The starting design is an antibody Fv modelled against the helices and a strand of ParE, a plasmid stabilization protein from Acidaminobacter. Nothing was measured: all structures and outcomes are computed.

Target: MDNTFTIEYLPLAEEDIKTIFDYIRIDDPNTAVKILDQFDKKIDLLTNFPYMGAVPRDPYIAQMKYRFLVVETFLVFYVVMEELNKVEIRRVFNSKQKYDAFL

Starting design: VH: EVQLQQSGAELVRAGSSVKMSCKASGYTFTNKAINWVKQRPGQGLEWIGYIRPSNGETKYNEKFKGKTTLTVDKSSSTAYMQLRSLTSEDSAVYFCARGLRRILPDPFDYWGQGTTLTVSS VL: DIQMTQTTSSLSASLGDRVTISCRASQDIDNYLNWYQQKPDGTVKLLIYYASILHSGVPSRFSGSGSGTDYSLTISNLEQEDIATYFCQQSYELPLTFGGGTKLEIK

Folding the sequences together gives this model.
Amino acid sequence: MDNTFTIEYLPLAEEDIKTIFDYIRIDDPNTAVKILDQFDKKIDLLTNFPYMGAVPRDPYIAQMKYRFLVVETFLVFYVVMEELNKVEIRRVFNSKQKYDAFL
Amino acid sequence: EVQLQQSGAELVRAGSSVKMSCKASGYTFTNKAINWVKQRPGQGLEWIGYIRPSNGETKYNEKFKGKTTLTVDKSSSTAYMQLRSLTSEDSAVYFCARGLRRILPDPFDYWGQGTTLTVSS
Amino acid sequence: DIQMTQTTSSLSASLGDRVTISCRASQDIDNYLNWYQQKPDGTVKLLIYYASILHSGVPSRFSGSGSGTDYSLTISNLEQEDIATYFCQQSYELPLTFGGGTKLEIK
């Protein structure tokens, strides 16, 4: 109703985060938990600041209205659906991945 | 300071229904799931289910499916649990509890004070 | 459903003691194991999650350990405020399930 946005995750974004957690916790469970906390903390900011994420330089990705947050070495791709007052978390990739094919 | 404030004790007749509330404050209500837990006197804890306030998605323990309905009111930051067709087996303390994280099955980091339900025959 | 077993339902210990509470899962739960404290007045607090991670604000005398099916909560240097019932809970799969609880009393 006000300027606050509802945060929703696509199933693929949930799977991406779970995969990251499962990979890291094999060797470093404390770091894996800390990264989940960082994802939650940064994504929660989108409730009040939905446009705080960067716009990708790739014109195809930018054309699709994607923005992203940086969490450690990971990129959280999302879109703002202003008419629904919703932020939709679409994918999470390592910054070293070639993610444009998967968006 | 995250708080979950539950409605007061209920004394109800067998066969009727009851609806109890859990008002959240100190955080963005739509960002965390609300879980419900049953505790019979002197016994352990049973998970009833959760609701995601953002979209109304629910998951129920199969044991409680058909017995319970979980709902939310986003405008008042309040979660509700309705129990129907009450029997003496439903007499218990019922807790609401917030999930720590949005995505993974996670611990419950904050709990309400509990609502005592007594079902009389 | 995954069954969680706390075989010790009640423990008595003295102030300053080290106490260990055990919890066993009916299958491997991959460290998705949480510990809760329920005080005599009924209030419930999270102590430990993911088997060994101390929740914010919980005293360091609490620690968790274990893997696979066998987990433990340890309280070192027992204090009066530690009188409570302690529950383990698995968060590996739905439905979420709790152990039967271990009531801790101080002599």

Numbering is sequential along each chain; residues without a VH or VL label are the target's. CDR-H3 sits centrally, reaching Y9, I17, L36 and D37. CDR-H1 hydrogen-bonds to D44 and T47, while VL covers F21, R25 and V33.

## Mutant 1

Problem: Does VH I103→V / VL S91→T / VL Y92→E improve on the start?

Solution: It ranks better and becomes the running best. In CDR-H3, the smaller valine keeps E14 and I17 but releases Y9. Neither VL position steadily touches the target, so contacts leave the gain unexplained.

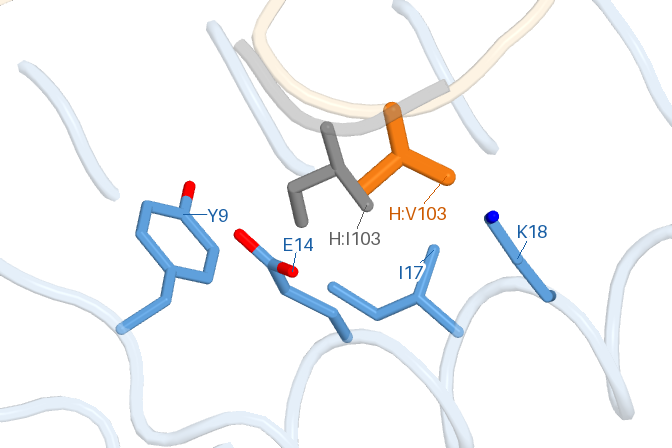
VH I103→V near Y9, E14 and I17, with the old side chain gray, the new orange and target residues blue. These views use one predicted model apiece and draw its polar contacts as dashes; the text goes by what most predictions agree on, which may be fewer bonds.

## Mutant 2

Problem: What follows from adding VH N55→S / VH R102→M / VH D106→G?

Solution: Predicted binding is improved, and these swaps carry forward. Methionine trades arginine's E14 salt bridge for packing against I7, D40 and I43, retaining Y9. That partly nonpolar patch may prefer a neutral residue, though the other swaps could contribute.

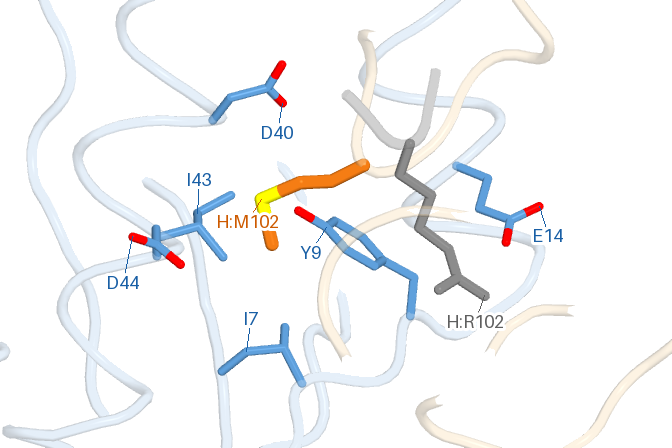
VH R102→M among I7, Y9, E14, D40 and I43.

## Mutant 3

Problem: How does VH R52→N / VH R101→V / VL Y49→D fare?

Solution: It ranks far worse. Valine still touches L36 but cannot replace arginine's salt bridges to D37 and D40, and the VL framework loses its tyrosine contact with V33. Both losses plausibly matter.

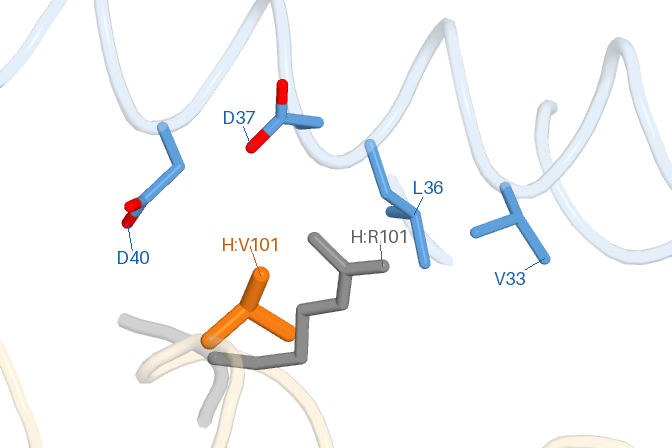
VH R101→V beside L36, D37 and D40.

## Mutant 4

Problem: What about VH S55→H / VH M102→K / VL Y32→D / VL I53→S?

Solution: Predicted binding is sharply reduced. Lysine keeps only Y9 of methionine's partners, aspartate abandons F21, and serine merely grazes V33. New salt bridges to R25 apparently cannot repay the lost packing.

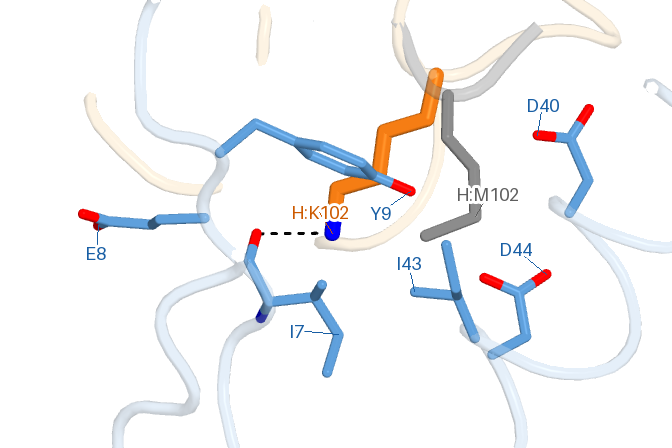
VH M102→K near I7, Y9, D40 and I43.

## Mutant 5

Problem: Where does VH T30→R / VH L104→S / VL Y32→R land?

Solution: Far behind in the prediction. Serine loses leucine's packing against K18 and F21. VL R32 pairs with D22 but also leaves F21 and brings positive charge near R25. Uncovering F21 may outweigh the new hydrogen bond from VH R30 to T47.

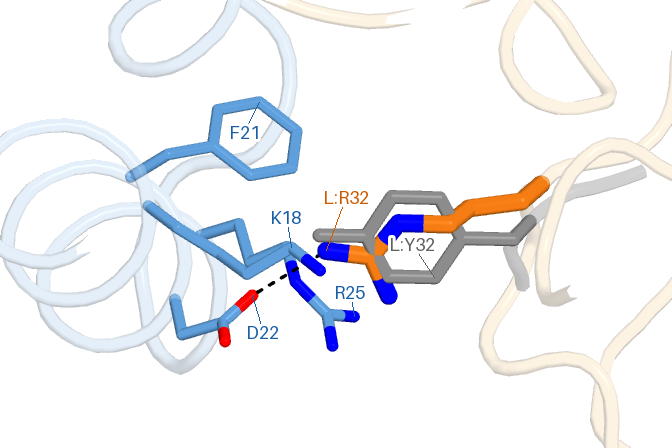
VL Y32→R beside F21, D22 and R25.

## Mutant 6

Problem: What happens on reverting with VH S55→N / VH M102→R / VH V103→I?

Solution: The mutant ranks far worse. Arginine bonds to D44 and the I7 backbone but gives up packing against D40 and I43, while isoleucine reaches I17. Partly burying a charge may cost more than those bonds return.

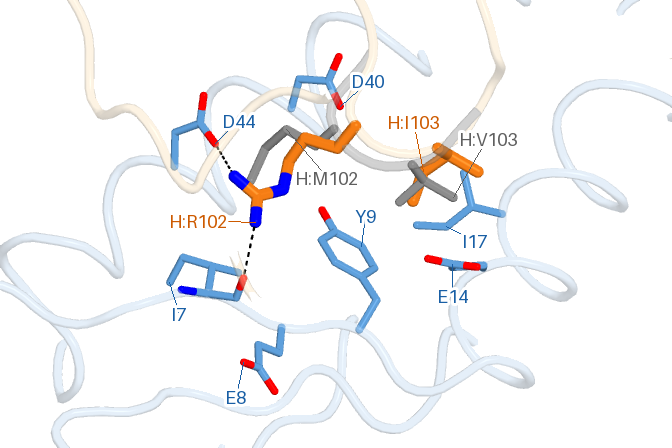
VH M102→R / VH V103→I near I7, Y9, I17 and D44.

## Mutant 7

Problem: Does VH S54→Y / VH V103→L / VL I53→V / VL H55→A help?

Solution: It is expected to reduce affinity greatly. Leucine reaches I17, but neighbouring VH M102 loses D40 and I43, suggesting that extra bulk displaces the loop. In CDR-L2, the shorter valine lets go of P29 and N30.

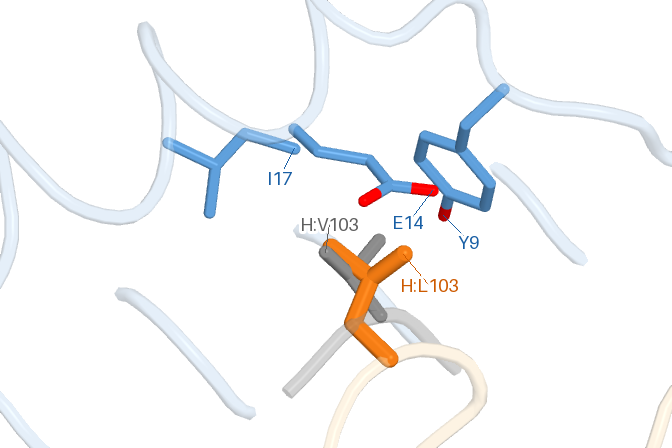
VH V103→L against Y9, E14 and I17.

## Mutant 8

Problem: How does VH N31→Y / VH S54→N / VL Y50→R / VL I53→M compare?

Solution: It ranks far worse, and its placement is too uncertain to read new contacts. Removing VH N31's hydrogen bonds to D44 and T47, or VL Y50's ring against F21 and V33, could be responsible.

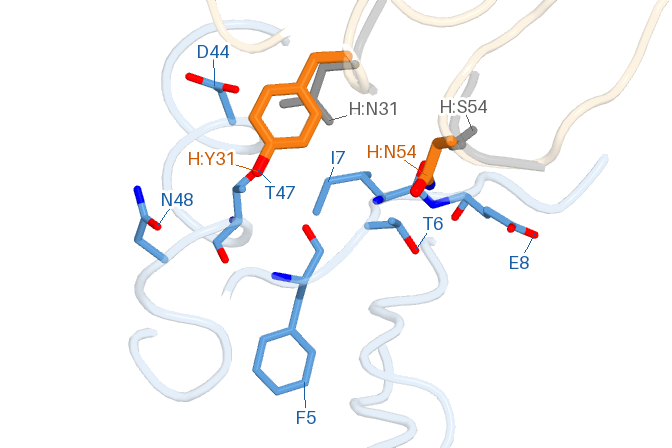
VH N31→Y / VH S54→N laid onto the earlier pose, near E8, D44 and T47.

## Mutant 9

Problem: What does VH S54→N / VH S55→D / VH R101→D / VH V103→I do?

Solution: Predicted binding is greatly reduced, and no reliable pose emerges. Repulsion is a reasonable guess: one aspartate replaces the arginine paired with D37 and D40, and another would sit near E8.

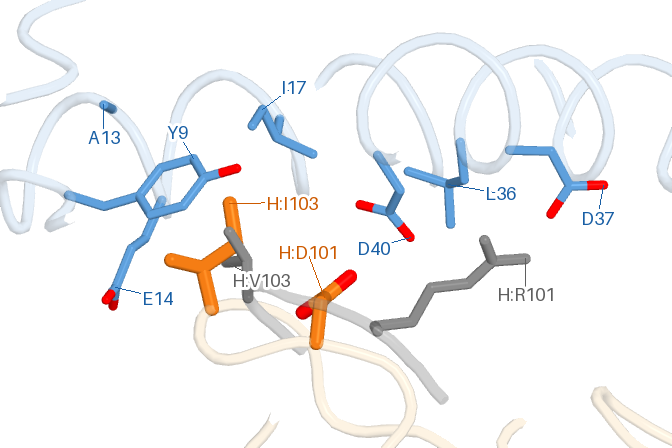
VH R101→D / VH V103→I laid onto the earlier pose, near I17, D37 and D40.

## Mutant 10

Problem: How does the reversion VH M102→R / VH V103→I / VH G106→D rank?

Solution: Far worse. Arginine again sacrifices I43 packing for polar bonds. VH K32 gains salt bridges, but VH R101 loses its bridge to D40. The two swaps shared with mutant 6 look suspect, though neither is isolated.

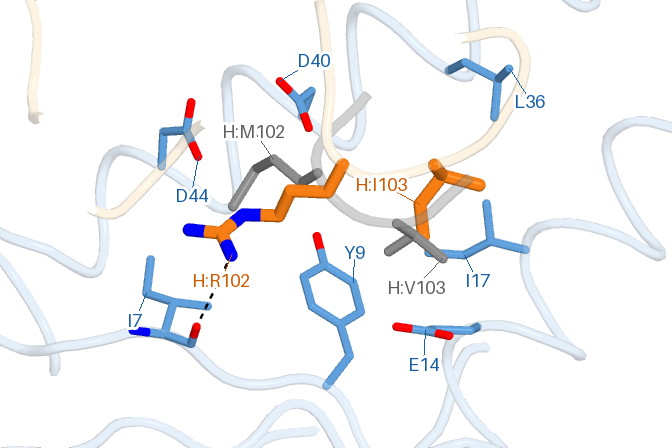
VH M102→R / VH V103→I near I7, Y9, D40 and D44.

## Mutant 11

Problem: What comes of VH S55→Q / VL Y32→F / VL Y49→I?

Solution: Predicted binding is essentially unchanged, so mutant 2 remains the running best. Phenylalanine keeps F21 and R25 without tyrosine's hydrogen bond to D22, isoleucine still covers V33, and glutamine rests against E8. The ring at VL 32 seems more important than its hydroxyl.

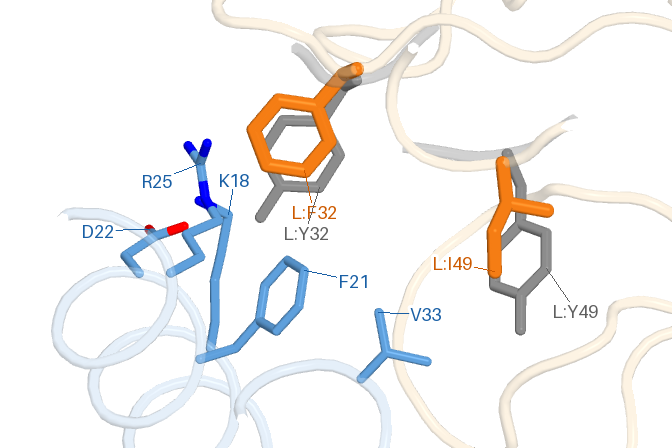
VL Y32→F / VL Y49→I beside F21, D22, R25 and V33.

## Mutant 12

Problem: Does VH T28→S / VH R52→K / VL Y49→W / VL Y50→K make a difference?

Solution: It comes out far behind in the prediction, without a dependable placement. Lysine may be a poor substitute for tyrosine against nonpolar F21 and V33, and the adjacent tryptophan may crowd that surface.

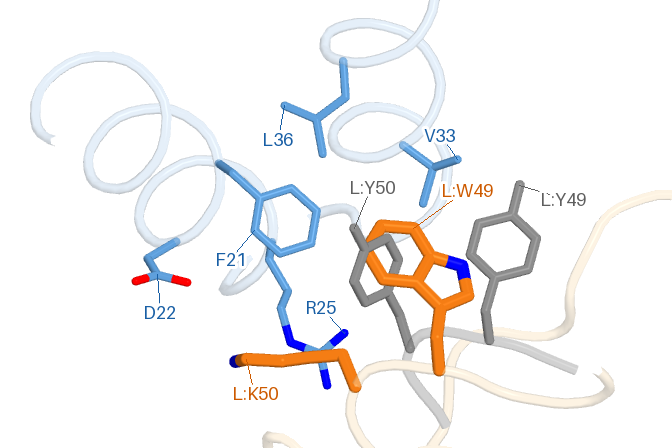
VL Y49→W / VL Y50→K near F21 and V33.

## Mutant 13

Problem: What is the effect of VH S54→K / VH L100→E / VH L104→D / VL Y50→Q?

Solution: Expected affinity falls steeply, and the binder shifts. Lysine pairs with E14, but glutamate approaches the like-charged D37, aspartate puts charge against F21, and glutamine leaves F21 for N30. These mismatches probably dominate.

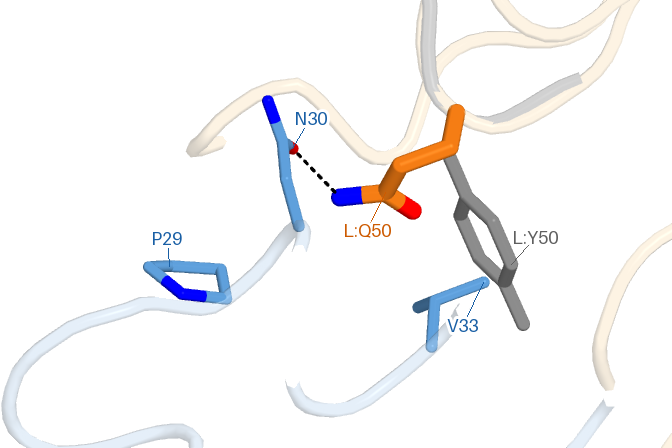
VL Y50→Q near P29, N30 and V33, with the old binder laid onto the new pose.

## Mutant 14

Problem: Where does VH K32→R / VH G99→S / VH M102→A / VL H55→Q land?

Solution: It comes out ahead in the prediction and becomes the running best. In CDR-H1, arginine lies against D40 and pairs with D44, where lysine had no lasting contact. This may offset alanine touching only Y9. Serine and glutamine make no steady contact, though indirect effects are possible.

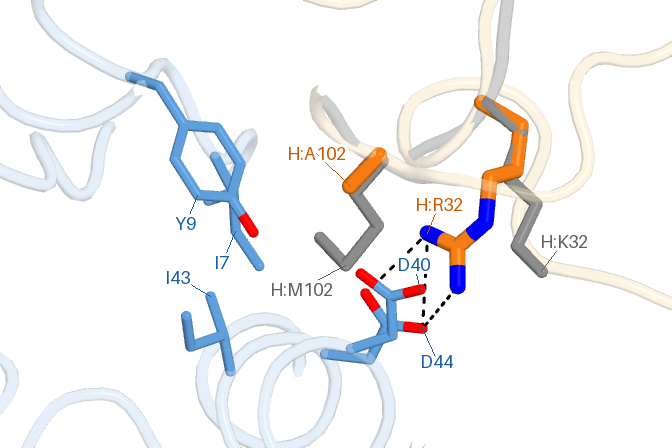
VH K32→R / VH M102→A near Y9, D40, I43 and D44.

## Mutant 15

Problem: How does VH T30→S / VH R32→K / VH R101→H fare?

Solution: It ranks worse. Serine loses T6, lysine pairs with D40 instead of D44, and histidine offers D37 a hydrogen bond in place of arginine's salt bridges. Being mostly neutral, histidine probably complements this acidic helix less well.

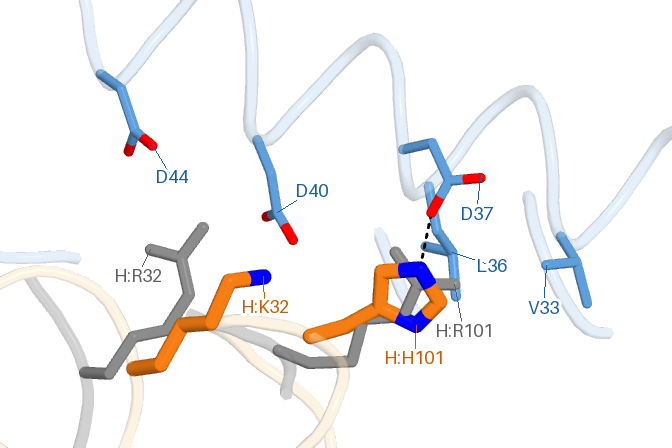
VH R32→K / VH R101→H beside D37, D40 and D44.

## Mutant 16

Problem: What about VH S54→Y / VH S55→H / VL N31→P / VL Y50→I?

Solution: Predicted binding is greatly reduced. Both new CDR-H2 rings meet E8, proline meets F21 and R25, and isoleucine retains tyrosine's partners, so these contacts explain little. Elsewhere, VH L104 loses F21 and VH N31 loses D44, which may contribute.

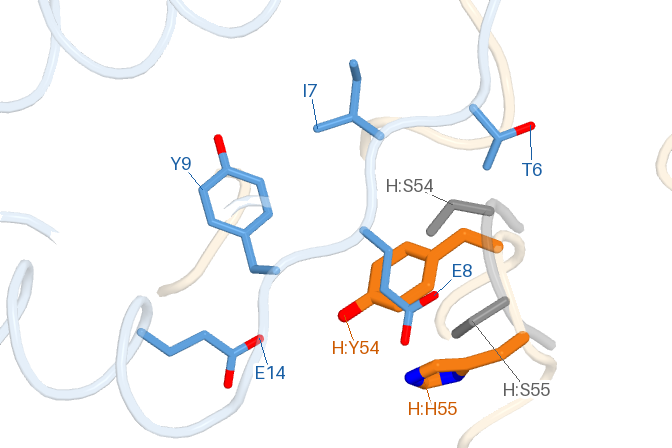
VH S54→Y / VH S55→H beside T6, I7 and E8.

## What the target wants

Mutant 14 is the overall best. It combines the swaps of mutants 1, 2 and 14, ending with alanine at VH 102, and ranks far better than the start.

Final design: VH: EVQLQQSGAELVRAGSSVKMSCKASGYTFTNRAINWVKQRPGQGLEWIGYIRPSSGETKYNEKFKGKTTLTVDKSSSTAYMQLRSLTSEDSAVYFCARSLRAVLPGPFDYWGQGTTLTVSS VL: DIQMTQTTSSLSASLGDRVTISCRASQDIDNYLNWYQQKPDGTVKLLIYYASILQSGVPSRFSGSGSGTDYSLTISNLEQEDIATYFCQQTEELPLTFGGGTKLEIK

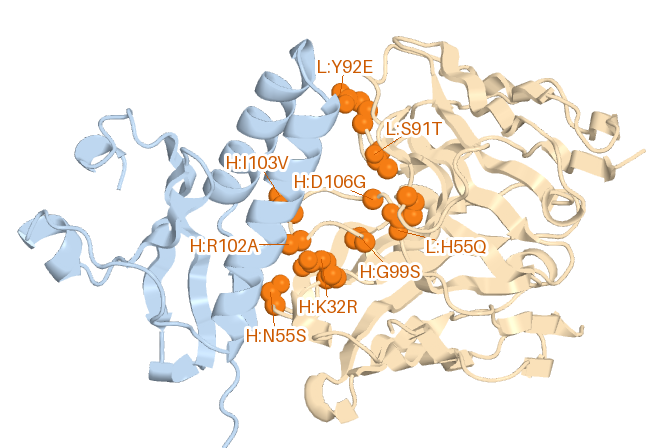
The final complex, with the target pale blue, the binder pale orange and side chains changed from the start as orange spheres.

Because swaps came in groups, preferences at single positions are inferences. The predictions favor arginines at VH 32 and VH 101 facing acidic D37, D40 and D44, with VH N31 hydrogen-bonding to T47. Along CDR-H3 they favor nonpolar side chains: alanine or methionine at VH 102 against Y9, compact valine at VH 103, and leucine at VH 104 against K18 and F21.

Around F21 and V33, they favor aromatic rings at VL 32 and VL 50 and isoleucine at VL 53, while VL 49 accepts tyrosine or isoleucine. They disfavor acidic residues near the acidic helix, positive charge at VH 102, extra bulk at VH 103, and trading the packing around F21 for charged or small polar side chains.